# Side-chain swaps in a nanobody against a Paracoccus dioxygenase-domain protein

The starting design is a 116-residue nanobody (VHH), modelled against an intradiol ring-cleavage dioxygenase domain-containing protein from Paracoccus. Every structure and binding outcome here comes from prediction rather than experiment.

Target sequence, possibly a single domain of the protein: MIDRRQLLQSLALAAPSVLGIGAVGQALAQEARAAHLIAANVCQLTPKTTEGPFYFDPRLMRGDIRDGKRGHPMALRLQVVDAACRPIEGARVDIWHCDAQGNYSGYPGQEQGDMRGTTFLRGAQMTNQAGRVAFRSIWPGWYRGRTAHVHFKVLLGQRDLLTGQIFFPDRFSRAVFDQLPDYARASTRGRIFNDQDGIARRAGQGAYAEVTQVEGGFDAAMVIGLAGDRAALL

Starting nanobody: EVQLVESGGGQVETGGSLRLSCQASGSLSDFSLVAWFRQRPGKEREFVATIIISSGRTTYGSSVKGRFTISRDNAKSTVYLQMNSLKPEDTAVYYCYAQEGIDSSWGQGTQVTVSS

In silico complex, binder last:
Amino acid sequence: MIDRRQLLQSLALAAPSVLGIGAVGQALAQEARAAHLIAANVCQLTPKTTEGPFYFDPRLMRGDIRDGKRGHPMALRLQVVDAACRPIEGARVDIWHCDAQGNYSGYPGQEQGDMRGTTFLRGAQMTNQAGRVAFRSIWPGWYRGRTAHVHFKVLLGQRDLLTGQIFFPDRFSRAVFDQLPDYARASTRGRIFNDQDGIARRAGQGAYAEVTQVEGGFDAAMVIGLAGDRAALL
Amino acid sequence: EVQLVESGGGQVETGGSLRLSCQASGSLSDFSLVAWFRQRPGKEREFVATIIISSGRTTYGSSVKGRFTISRDNAKSTVYLQMNSLKPEDTAVYYCYAQEGIDSSWGQGTQVTVSS
Repeated sequence: MIDRRQLLQSLALAAPSVLGIGAVGQALAQEARAAHLIAANVCQLTPKTTEGPFYFDPRLMRGDIRDGKRGHPMALRLQVVDAACRPIEGARVDIWHCDAQGNYSGYPGQEQGDMRGTTFLRGAQMTNQAGRVAFRSIWPGWYRGRTAHVHFKVLLGQRDLLTGQIFFPDRFSRAVFDQLPDYARASTRGRIFNDQDGIARRAGQGAYAEVTQVEGGFDAAMVIGLAGDRAALL
Repeated sequence: EVQLVESGGGQVETGGSLRLSCQASGSLSDFSLVAWFRQRPGKEREFVATIIISSGRTTYGSSVKGRFTISRDNAKSTVYLQMNSLKPEDTAVYYCYAQEGIDSSWGQGTQVTVSS
């Protein structure tokens, strides 16, 4: 693989077009394609966001995290890269999210009752040489005061490199919440979408997945960009 | 469909060594990575070591780094865990784990017992 910094510097010297910003953008897009990045949020740093109150490490190395929960199928594909868009291999990626009714596994006192002793919709995978992990899940439900989201952590060894949240285009959440019986709620009081959620508003494009309709559900893809020097990360 | 079979477990005294083997029913190139996990008595499974099949790059849990070495032999479709300077806290069932895309495969485990 060609060094991303060398390629970027070479393209910048070769001939900026009349659209000089476009020349840099084209170089980054070409570098992203050469690194086989899975989404268009290319080389954007993914912000740290609050972990929230529902994380625990279930020690579950698994790609299929549904654990019998009903909901709209979602293939979630994530790719971890450094600030130069180079993949980070051998990192652990934990994800967790609520079920179709807004309840997290493992905790009592949620709207749908006591979920202690369960581990649904939690799992972890190790990134391969292309920095990729994949999960089979369902579209997350909503709960009062939060837009639809998936939580993640990236760890290397035992170091927590990033804790963040994945957000989605509202049109997919609206379609799911309004049309699918598994997501039906007695009331929509307190339901909000991205522009009403302070965490999602501040997160920027590096925290939004690309979603496409596929046979049997949705495909959601996001590149997770880590800040900092690669040597310090590794 | 893919099977992982661990072997090489047994009893050993503190300070001793063992080598575990994990044999895959197909080619190791069918996986992006292979790892060892262990489950100590009364505990959840925990990470021990990983090897990326294409590159050979390895990662270790902090409690075993410097004492354990993961390696592979592609011709034999086998991944090894060399365990040196064993301690009583290394007593566990050791599981082979393999990953490709969404798919995860586990072996049935092999017991390692380290006596005082």

Numbering runs sequentially along each chain and follows no antibody scheme. The nanobody's CDR3 lies against the target's strand residues Q125, M126 and A134 to R136, and CDR1 also reaches M126. CDR2 meets the target's loop residues E89 and Q129, with binder R57 forming a salt bridge to E89. The framework takes part too, touching R59, M61 and Q158 in the target's loops.

Each candidate carries one swap and is compared with the incumbent, the best design up to that point.

## Q99E

In CDR3, Q99 rests against the target's Q125 and hydrogen-bonds to the backbone of M126. Glutamate has nearly the same shape but carries a negative charge.

The candidate is predicted to bind more weakly, and the starting design remains the incumbent. No reliable pose emerges, so the new contacts are unknown. One plausible cause is that glutamate lacks the amide's ability to donate a hydrogen bond.

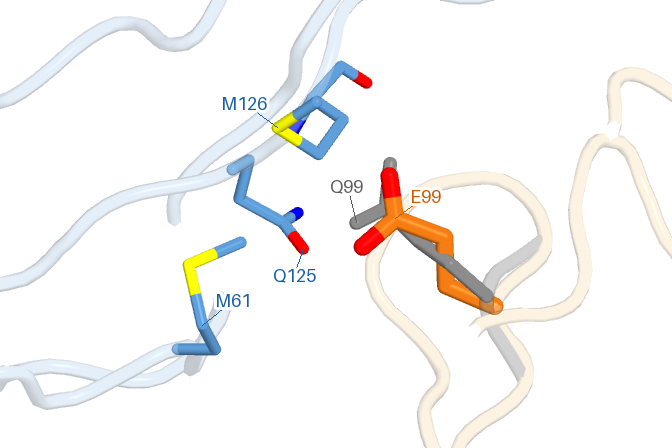
Q99E, overlaid on the earlier design's pose near target M61, Q125 and M126, with the old side chain gray, the new one orange and target residues blue. In every panel, a dashed line is a polar contact in that particular model; the text goes by what most predictions agree on, which may be fewer bonds.

## I102R

Also in CDR3, I102 nestles against the target's G63, A134, F135 and R136. Arginine replaces this compact hydrocarbon with a long, positively charged chain.

Predicted binding is reduced, and the swap is dropped. The model cannot place the candidate with confidence. Arginine may be too long for the site, and its charge would probably sit poorly beside the target's R136.

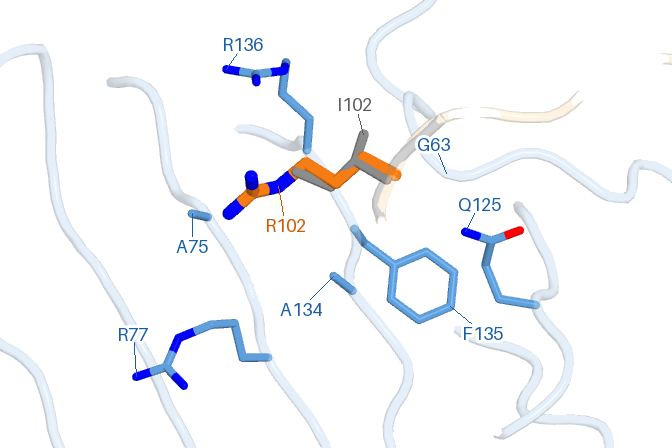
I102R, with target G63, A134, F135 and R136 among the residues drawn.

## I52L

The CDR2 residue I52 leans on the target's E89. Leucine keeps its size and hydrophobicity while moving the branch point outward.

Predicted binding is essentially unchanged, so the incumbent stands. L52 touches E89 as isoleucine does, and binder W106 gains a hydrogen bond to the backbone of target M61 without evident benefit. The exact branching seems to matter little here.

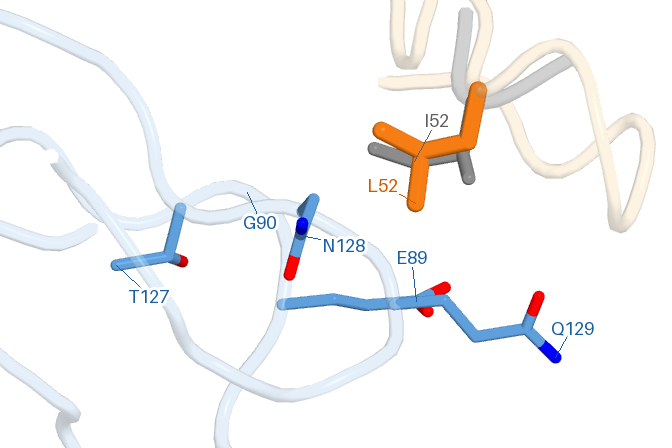
I52L beside target E89, G90 and Q129.

## S104L

S104 in CDR3 forms a hydrogen bond with the target's Q125. Leucine is larger and entirely nonpolar.

This candidate comes out behind in the prediction and is set aside. It has no dependable pose to inspect, but losing the hydroxyl, crowding the neighbouring residues or both could account for the result.

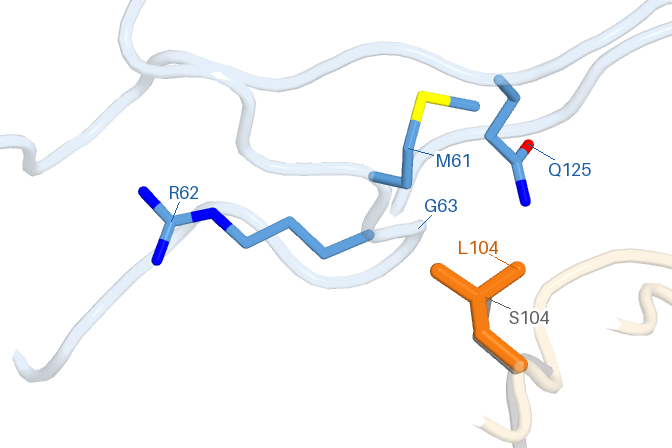
S104L near target M61, R62, G63 and Q125.

## Y97M

Y97, at the base of CDR3, lies against the target's M61 and hydrogen-bonds to Q125. Methionine offers a flexible hydrophobic chain in place of the ring and hydroxyl.

The candidate is expected to be a weaker binder, and tyrosine stays. Its placement on the target is uncertain. Methionine could in principle still touch M61, but it is a poor substitute for a hydrogen-bonding group.

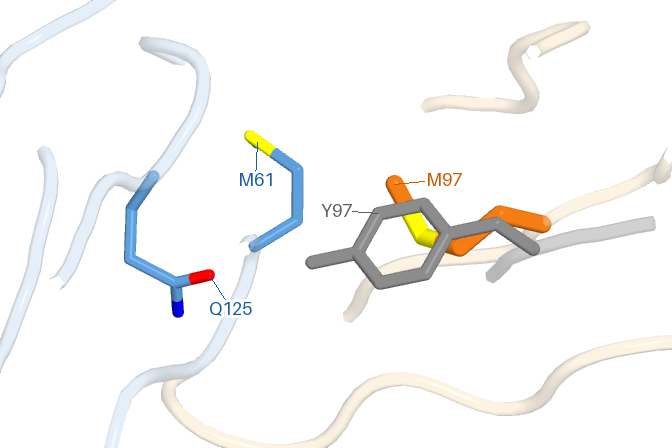
Y97M alongside target M61 and Q125.

## Y97V

Valine is a short, branched alternative to the same tyrosine, which links the target's M61 and Q125.

The prediction is for worse binding, again without a trustworthy pose, and the incumbent is kept. Together, the methionine and valine results suggest that hydrophobicity alone is insufficient, although they do not separate the value of the ring from that of the hydroxyl.

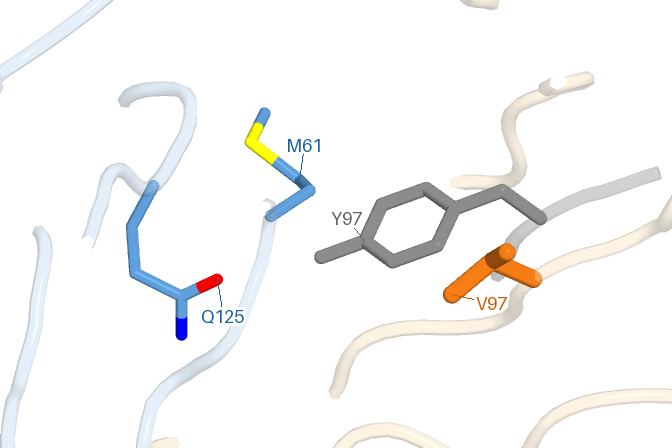
Y97V with target M61 and Q125.

## I102T

Threonine shares the branching of binder I102 but is smaller and polar. The isoleucine it replaces contacts the target's G63 and A134 to R136.

The two designs are predicted to bind about equally well, and isoleucine is retained. T102 keeps those contacts, adds a hydrogen bond to R136 and pairs its backbone with that of G63. Set beside the arginine result, this suggests that the site accepts a compact side chain whether or not it is polar.

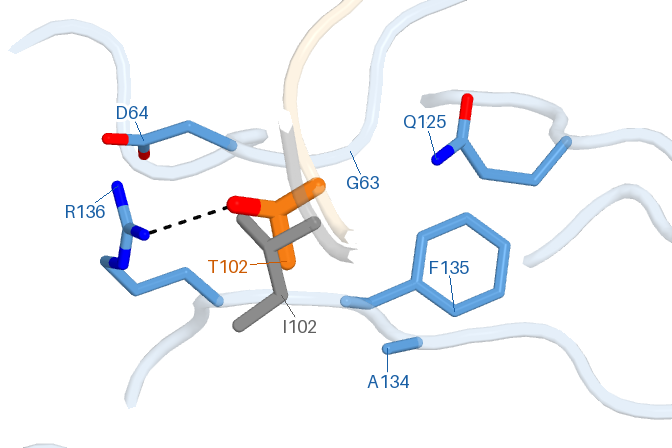
I102T among target G63, A134, F135 and R136.

## Q99D

Binder Q99, which touches target Q125 and bonds to the M126 backbone, here becomes the shorter, acidic aspartate.

The candidate is predicted to bind worse and is discarded. No convincing complex is obtained. Like glutamate, aspartate has no amide to act as a donor, and it may also fall short of the target's backbone.

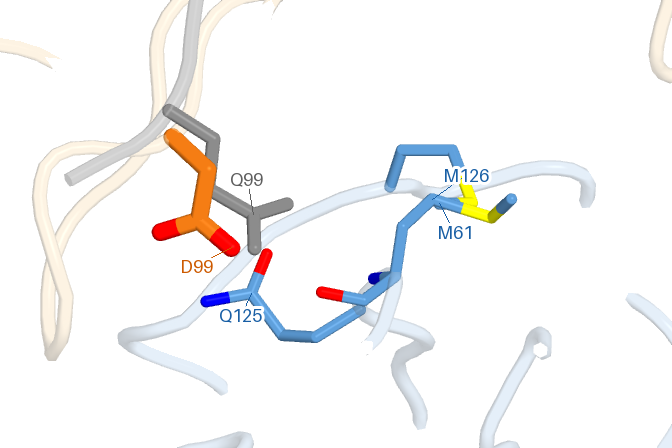
Q99D near target M61, Q125 and M126.

## Q99L

Leucine puts an uncharged hydrocarbon of similar bulk where binder Q99 meets the target's Q125 and M126.

Predicted binding falls, leaving the starting design in place, and the pose is again unresolved. Charge therefore cannot explain every loss at this position. Glutamate, aspartate and leucine all lack the amide, which points to its hydrogen bond with the M126 backbone as the feature that matters.

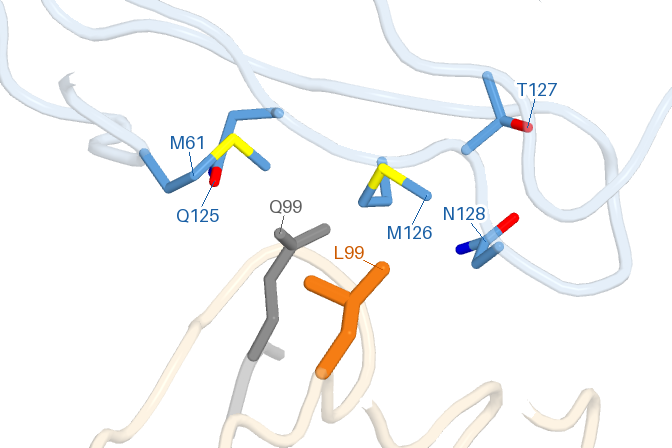
Q99L beside the target stretch from Q125 to N128, with M61 also drawn.

## S54L

In CDR2, S54 hydrogen-bonds to the target's Q129. Leucine gives up that bond and presents a larger nonpolar surface.

The candidate is predicted to bind much more tightly and becomes the incumbent. L54 now rests on Q129. Elsewhere, binder T50 and Q99 gain packing against target M126, and binder T59 reaches target L156. A hydrogen bond on a loop may be worth little when water can replace it, whereas leucine appears to help seat the wider interface more closely.

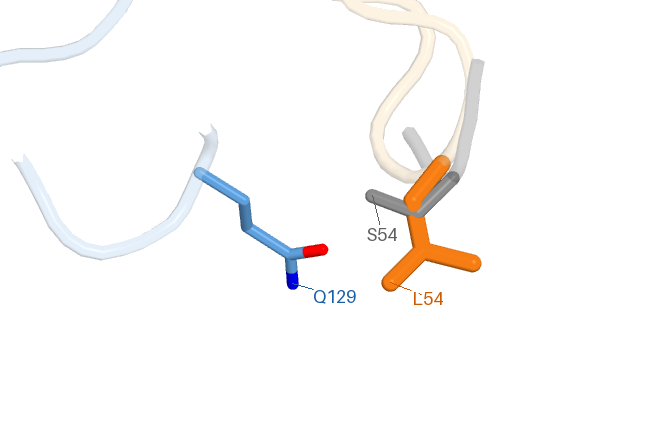
S54L next to target Q129.

## T59I

In the S54L incumbent, the CDR2 residue T59 touches the target's L156. Isoleucine preserves its branching while exchanging the hydroxyl for more hydrocarbon.

This candidate comes out far ahead in the prediction, making S54L + T59I the incumbent. I59 contacts both G90 and L156 on the target, while binder F37 and Y97 also close onto target M126. The likely reason is a better match to a nonpolar patch, since leucine offers a hydroxyl no partner and glycine leaves room for added bulk.

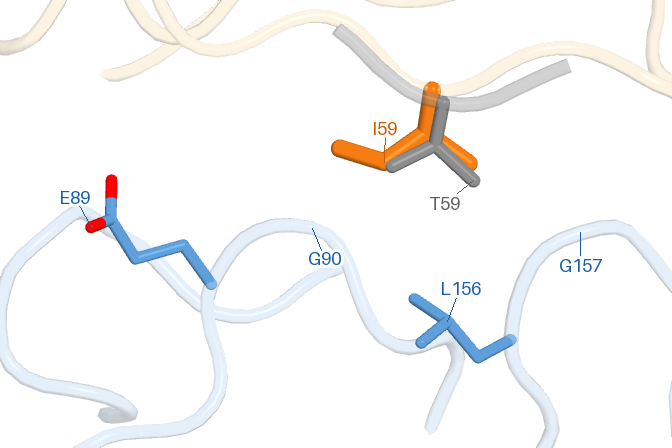
T59I with target E89, G90, L156 and G157.

## S104E

In the current incumbent, S104 of CDR3 hydrogen-bonds to the backbone of the target's M61. Glutamate adds length and a negative charge.

The candidate is expected to be a much weaker binder and is not carried forward. The nanobody shifts on the target, leaving E104 only grazing target G20 and I21. Binder Y97 and G101 lose their hydrogen bonds to target Q125, and the backbone bond between binder I102 and target G63 disappears. As leucine also fares worse here, the position probably needs a small side chain, a hydroxyl or both.

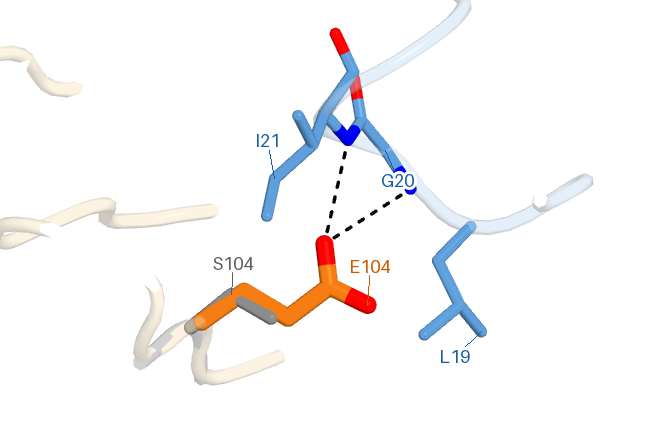
S104E near target L19, G20 and I21, with the incumbent superimposed on the candidate's pose.

## I52T

Binder I52 now lies against both E89 and Q129 of the target. Threonine reduces its bulk and introduces a hydroxyl.

Predicted binding is greatly reduced, so isoleucine stays. T52 still touches E89 and even hydrogen-bonds to it, and binder S104 gains a bond to target Q125. However, position 52 no longer contacts Q129, binder F37 and Y97 come away from target M126, and binder S62 loses its backbone bond to target Q158. Given that leucine is tolerated in the starting design, nonpolar bulk here seems to support the interface in a way that extra hydrogen bonds cannot.

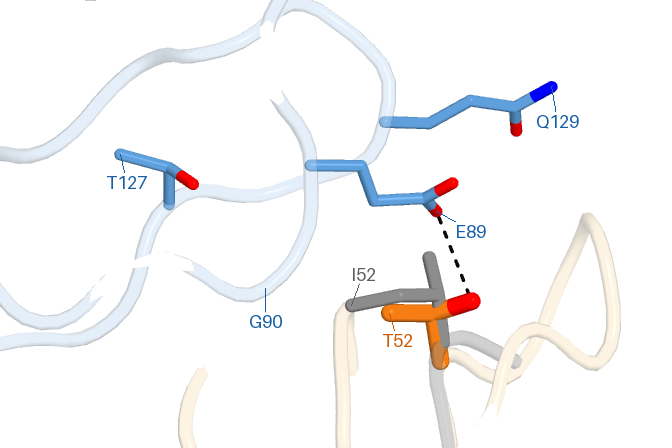
I52T near target E89, G90, T127 and Q129.

## L33N

L33 in CDR1 sits on the target's M126. Asparagine is of roughly similar size but polar.

The candidate falls behind in the prediction, and the incumbent holds. N33 hydrogen-bonds to the backbone of target T127 in place of the contact with M126. Binder I52 gains a contact with target G90, while binder I102 loses touch with target F135. The new bond probably does not repay the loss of hydrophobic cover over the methionine.

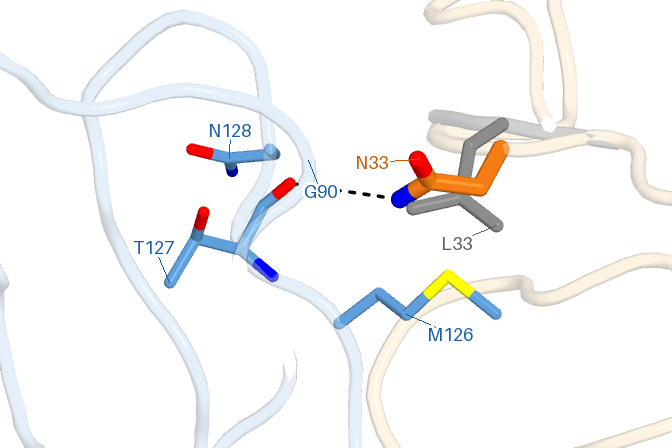
L33N beside target G90, M126, T127 and N128.

## The resulting design

The best design overall is S54L + T59I. It is predicted to bind far better than the starting nanobody, and its interface is modelled with confidence.

Final sequence: EVQLVESGGGQVETGGSLRLSCQASGSLSDFSLVAWFRQRPGKEREFVATIIILSGRTIYGSSVKGRFTISRDNAKSTVYLQMNSLKPEDTAVYYCYAQEGIDSSWGQGTQVTVSS

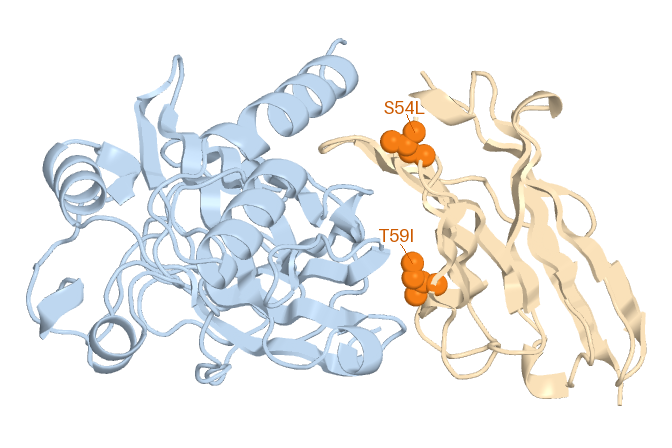
The whole final complex, with the target pale blue, the binder pale orange and the side chains that differ from the start as orange spheres.

## What the target asks of a binder

The predictions favor hydrophobic packing around the target's M126, which is surrounded by binder L33, F37, F47, T50, Y97 and Q99. In CDR2 they favor sizeable aliphatic side chains: isoleucine or leucine at 52 against target E89, leucine at 54 against Q129, and isoleucine at 59 against G90 and L156. Even a polar target residue can thus be well served by a nonpolar partner.

In CDR3, the predictions favor retaining particular polar groups. These are Y97 for the target's M61 and Q125, Q99 for the M126 backbone, and the small S104 near M61. Binder position 102 suits a compact residue, isoleucine or threonine, against target G63 and A134 to R136.

The changes to avoid, on this computed evidence, are removing the amide at 99 or the tyrosine at 97, placing arginine at 102, enlarging 104, and trading hydrophobic contact at 33 or 52 for a new hydrogen bond.